# Variants of a minibinder against the UBX domain of Arabidopsis PUX10

The binder covers a surface of strands and adjoining loops on the UBX domain of plant UBX domain-containing protein 10 (PUX10) from Arabidopsis thaliana. This surface presents aromatic rings, positively charged arginines and exposed backbone groups to helices 3 and 4 of the 90-residue minibinder.

Target sequence: KGPDVTQVLVRFPNGERKGRMFKSETKIQTLYDYVDSLGLLDTEEYSLITNFPRTVYGRDKESMSLKDAGLHPQASLFI

Starting design: NNFEKVLGLTEEDLRTIRRLTEEEVIKFIKSGDFSEKSKNFAMQRAFDRVVDYMQDNLGISYEKIMAYAEDLEALIEMLFEEILRRLLGQ

Backbone model:
């Protein structure tokens, strides 16, 4: 993988796990758009959460890049 | 008050959780990168593998697991630190 590529795993409430790669400069808004596009959620009211440390990336952080958010080079997100 | 009991984790399950965590500690040590960020990634990998184990092998629902996510994070961190000290303090 290139040095500017972030691996993202998203874990859904239905137990599914979806992985995708994004450029490190990608905005968190794009993560929300991706998650919404999958059609696995019946609501728009959710947050993306990481561990170590536990961090909530709410929609108020949509302009933040993956790199600036500390999600690069890999992230696991829980809903 | 014991999330392990609420989730129905047996002693065998706890041994498995420790083993999965130890595997990630070993990878962290072998990486040669001891930065806080590298350590946090290793703990996240351990956490992910444990969640997978609980879902796939124990049939525990995502919702139930995540209700105790902070307890699980604390357990993983405790095991990670204990194992790391043991392996490096030898």

All structures and binding outcomes here come from computation, not experiment.

## Asp48Ala, Glu70Leu and Glu73Ala

Predicted affinity following Asp48Ala, Glu70Leu and Glu73Ala turns out slightly lower than that of the starting design. Asp48, on helix 3, gives up a salt bridge to target Arg11, and both helix 4 glutamates give up theirs to target Arg54. Ala73 still touches target Phe52 but cannot hydrogen-bond to Asn51. These polar losses may explain the small decline.

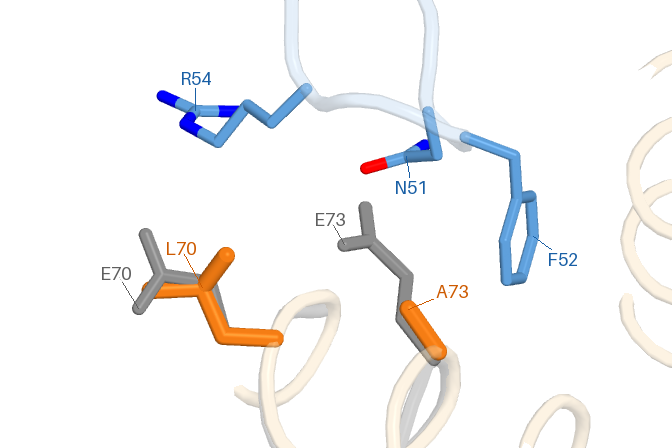
Glu73Ala and Glu70Leu, with old side chains in gray and new ones in orange, lie near target Asn51, Phe52 and Arg54 in blue. Each close-up shows one of several predicted models, with close polar atoms joined by dashes; only those that persist from model to model count as bonds in the text.

## Asp48Gly and Glu73Ala

Carrying Asp48Gly and Glu73Ala, the binder forms a weaker predicted interaction than the starting design. Gly48 keeps only a backbone hydrogen bond to target Arg11, and position 73 again loses its links to target Asn51 and Arg54. Glycine also tends to destabilize helices, which may add to the cost.

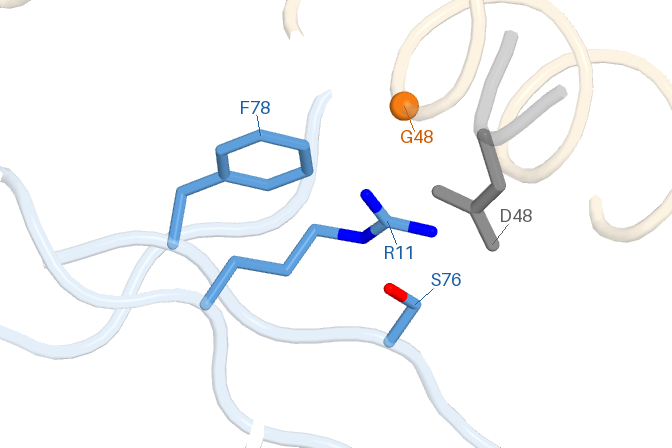
Asp48Gly is shown with target Arg11, Ser76 and Phe78.

## Phe41Gln and Gln44Glu

Phe41Gln and Gln44Glu are predicted to render the binder less potent than the starting design. On helix 3, position 41 trades packing against target Pro73 and Gln74 for a hydrogen bond to the Gln74 backbone, while Glu44 preserves the bonds to target Asn51. Elsewhere, binder Asp48 loses hydrogen bonds and Asp56 loses its salt bridge to target Arg17, so the penalty may be indirect.

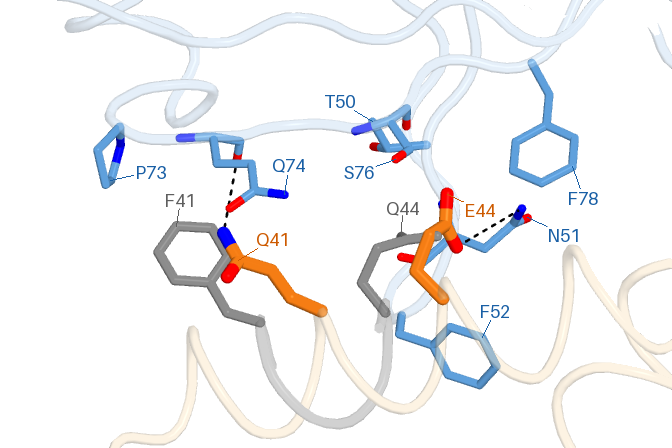
Gln44Glu and Phe41Gln appear with target Asn51, Phe52, Pro73 and Gln74.

## Met43Val, Tyr62Arg and Met66Tyr

Computed affinity following Met43Val, Tyr62Arg and Met66Tyr is far lower than at the start. Tyr62, on helix 4, lies against target Arg11, Phe12, Pro13 and Phe78 and bonds to the backbones of Arg11 and Ile79. Arg62 loses the Arg11 and Phe12 contacts and brings positive charge near Arg11. Val43 and Tyr66 retain their packing partners, making position 62 the likeliest cause, though it is not tested alone.

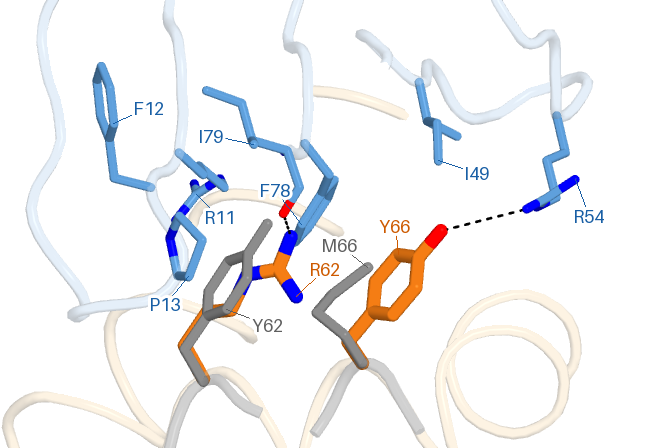
Tyr62Arg and Met66Tyr are drawn with target Arg11, Phe12, Pro13, Arg54, Phe78 and Ile79.

## Phe41Thr and Met43Leu

With Phe41Thr and Met43Leu, the modelled interaction is slightly weaker than that of the starting design. Leu43 rests on target Phe52 as methionine does, but the smaller Thr41 keeps target Gln74 and loses Pro73. Binder Gln44 and Tyr62 also lose bonds to the target backbone, perhaps outweighing new bonds elsewhere.

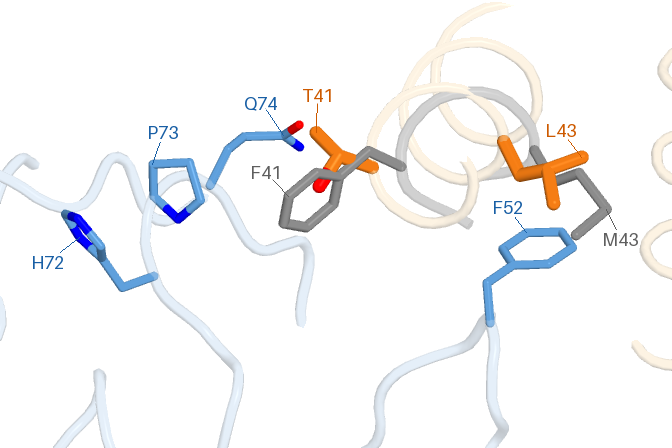
Phe41Thr and Met43Leu are shown with target Phe52, His72, Pro73 and Gln74.

## Asp48Ala and Glu70Leu

Asp48Ala and Glu70Leu are expected to make the binder more potent than the starting design, and both are carried forward. The salt bridges from these positions to target Arg11 and Arg54 disappear, although Ala48 keeps a backbone hydrogen bond to Arg11 and binder Gln55 gains a bond to the backbone of target Gly15. The contacts do not readily explain the gain; the helix-forming tendency of alanine may contribute. The first variant differs only by Glu73Ala, so that change is unfavorable in this setting.

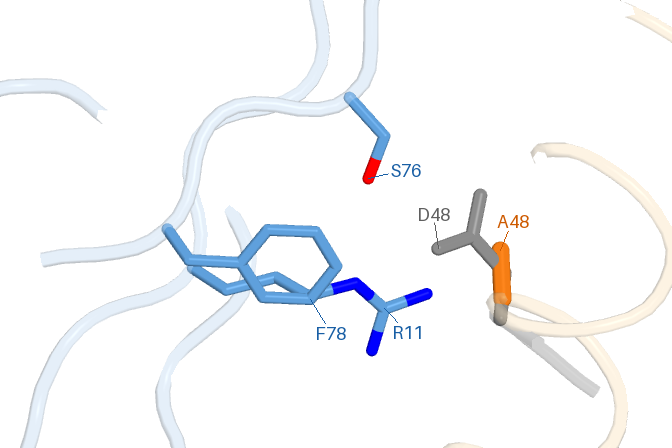
Asp48Ala appears with target Arg11, Ser76 and Phe78.

## Phe41Gln, Gln44Glu and Glu73Ala

Predicted affinity following Phe41Gln, Gln44Glu and Glu73Ala turns out higher than that of the best design so far, and all three are kept. Gln41 replaces ring packing with hydrogen bonds to the backbones of target Gly70 and His72. Glu44 retains bonds to the backbones of target Asn51 and Phe52, adding a bond to the Asn51 side chain and packing against Thr50 and Asn51. Ala73 touches only target Phe52.

All three changes appear earlier in losing variants, so context matters. Binder positions 44 and 73 both reach target Asn51, and removing one glutamate may make the other easier to accommodate.

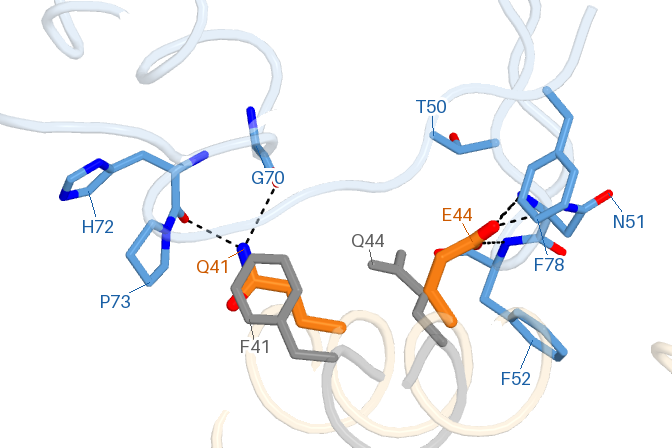
Gln44Glu and Phe41Gln are drawn with target Thr50, Asn51, Phe52, Gly70 and His72.

## Lys37His and Glu63Arg

Carrying Lys37His and Glu63Arg, the binder forms a slightly stronger predicted interaction than the best design so far, and both changes are retained. His37, on helix 3, stays against target Gly70 and adds a bond to the His72 backbone, while binder Gln41 switches to the backbone of target Gln74. Arg63 only grazes target Pro13, where glutamate packs. The rearranged bonds may account for the gain, but neither change is isolated.

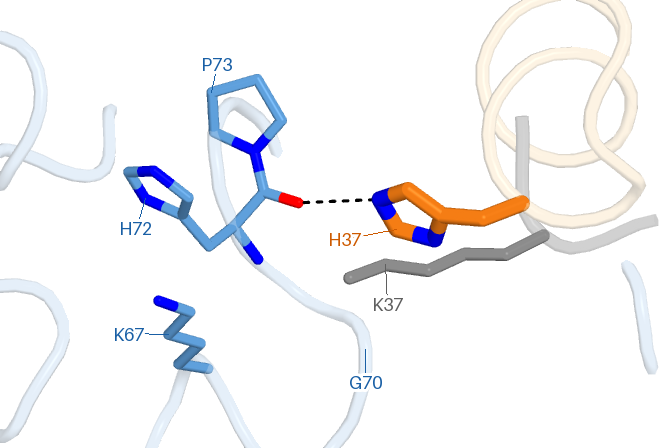
Lys37His is shown with target Lys67, Gly70, His72 and Pro73.

## Glu44Ala and Leu70Tyr

Glu44Ala and Leu70Tyr are predicted to leave the binder about as potent as the best design so far, and are not adopted. Ala44 gives up the hydrogen bonds to target Asn51 and Phe52, while Tyr70 adds one to target Arg54. Either the effects offset each other or Glu44 contributes less than its contacts suggest.

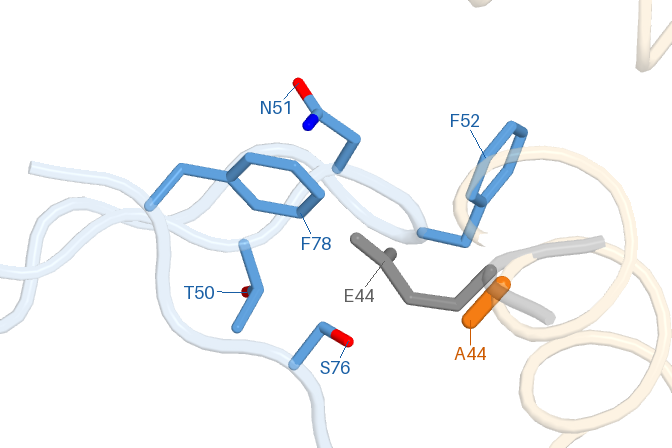
Glu44Ala appears with target Thr50, Asn51 and Phe52.

## Gln41Met, Arg63Lys and Leu70Glu

Computed affinity following Gln41Met, Arg63Lys and Leu70Glu falls slightly below that of the best design so far. Met41 rests on target Pro73 instead of bonding to the Gln74 backbone, and binder His37 loses its bond to target His72. Lys63 packing against target Pro13 and a restored salt bridge from Glu70 to target Arg54 apparently do not compensate.

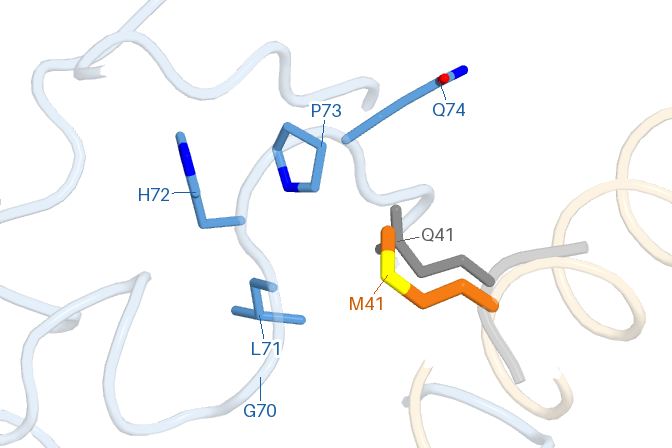
Gln41Met is drawn with target residues Gly70 through Gln74.

## Glu44Lys and Leu88Lys

With Glu44Lys and Leu88Lys, the modelled interaction roughly matches that of the best design so far, which stays in place. Lys44 loses the glutamate's packing but still bonds to the backbones of target Asn51 and Phe52, suggesting that negative charge is not essential here. Position 88, on helix 4, has no lasting target contact with either side chain.

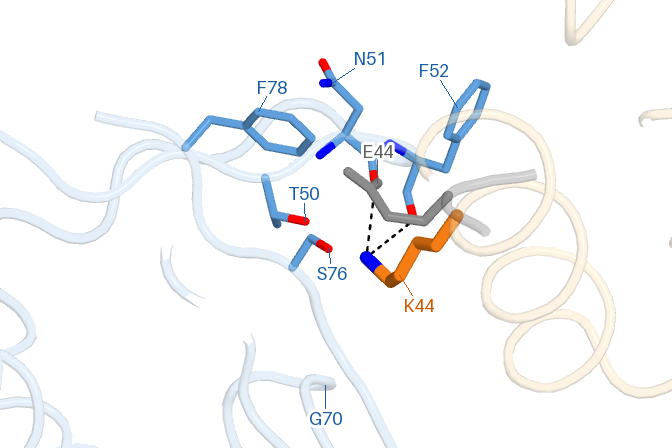
Glu44Lys is shown with target Thr50, Asn51 and Phe52.

## Phe47Thr and Ala73Val

Phe47Thr and Ala73Val are expected to leave potency about level with the best design so far, and are not kept. Phe47, on helix 3, lies against target Asn51, Phe52 and Phe78, which Thr47 scarcely reaches. Val73 extends its packing to target Asn51 and binder Glu77 meets target Phe52, possibly making up for the missing ring.

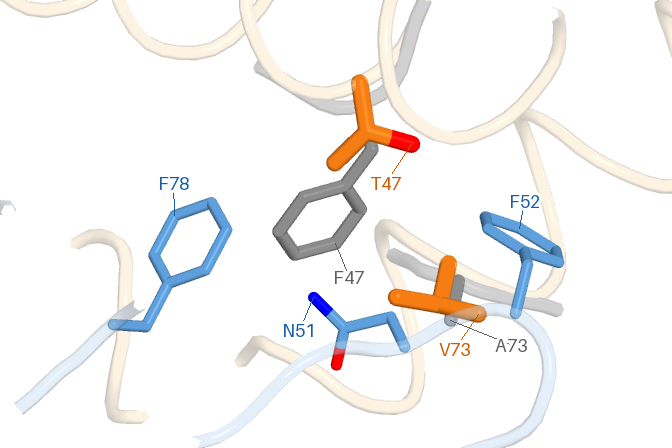
Phe47Thr and Ala73Val appear with target Asn51, Phe52 and Phe78.

## Glu44Thr, Asp52Tyr and Ala73Trp

Predicted affinity following Glu44Thr, Asp52Tyr and Ala73Trp turns out far lower than that of the best design so far. The binder cannot be placed reliably, so its new contacts are unknown. Tyrosine cannot reproduce the salt bridges from Asp52, on helix 3, to target Arg11 and Arg17, and tryptophan may be too large beside target Phe52. Either could contribute.

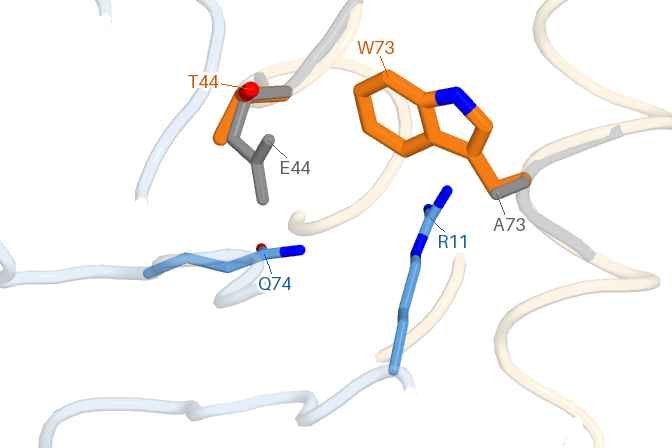
Glu44Thr and Ala73Trp are drawn with target Arg11 and Gln74, with the old binder laid onto the new pose.

## Glu44Asp and Leu70Glu

Carrying Glu44Asp and Leu70Glu, the binder forms a predicted interaction about equal to that of the best design so far, and neither change is adopted. The shorter Asp44 keeps its contacts with target Phe52 but loses Thr50 and Asn51. Glu70 regains the salt bridge to target Arg54, again without a net benefit for the variant.

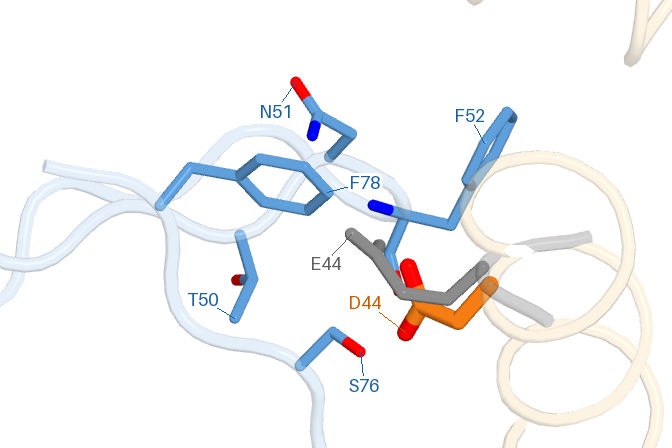
Glu44Asp is shown with target Thr50, Asn51 and Phe52.

## Gln41Tyr and Asp52Ile

Gln41Tyr and Asp52Ile are predicted to render the binder less potent than the best design so far. Tyr41 exchanges a hydrogen bond for packing along target Gln74, Ala75 and Ser76. Ile52 only brushes target Arg11 and forfeits the salt bridges to Arg11 and Arg17. Both variants lacking Asp52 do poorly, suggesting that its charge matters, although both carry other changes.

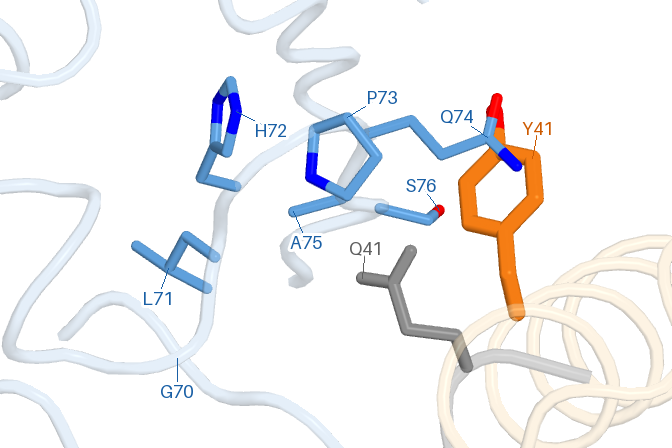
Gln41Tyr appears with target residues Gly70 through Ser76.

## The final design and what the target favors

The best design overall carries Lys37His, Phe41Gln, Gln44Glu, Asp48Ala, Glu63Arg, Glu70Leu and Glu73Ala. It is predicted to bind far better than the start, with a confidently modelled interface.

Final sequence: NNFEKVLGLTEEDLRTIRRLTEEEVIKFIKSGDFSEHSKNQAMERAFARVVDYMQDNLGISYRKIMAYALDLAALIEMLFEEILRRLLGQ

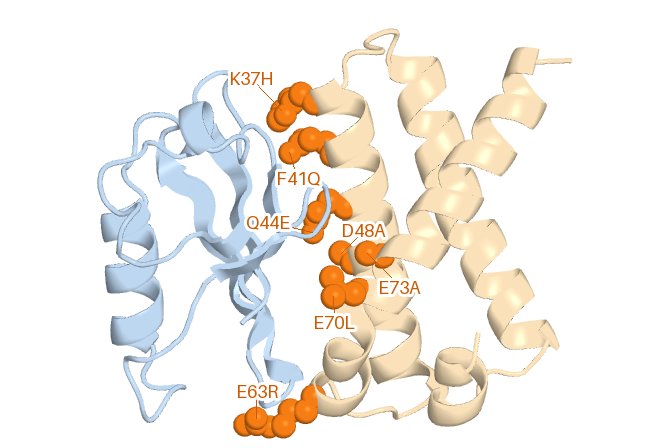
The final complex shows the target in pale blue and the binder in pale orange, with side chains that differ from the start as orange spheres.

The predictions favor keeping two apparent binder anchors: Tyr62, which combines aromatic packing around target Pro13 and Phe78 with bonds to the target backbone, and Asp52, which pairs with target Arg11 and Arg17. They also favor hydrogen-bonding side chains at binder positions 37 and 41, facing the target backbone from Gly70 to Gln74. Nonpolar binder residues at 43, 47, 51, 66 and 76 cover target Phe52 and Phe78, although Thr47 is tolerated alongside Val73.

Not every salt bridge appears worth keeping: Ala48 with Leu70 is preferred to the original acids, and a small residue at 73 works alongside Gln41 and Glu44. Positions 44 and 70 accept varied side chains. The combinations to avoid, on these predictions, are those that put arginine at 62, glycine at 48 or tryptophan at 73, or that remove the acid at 52.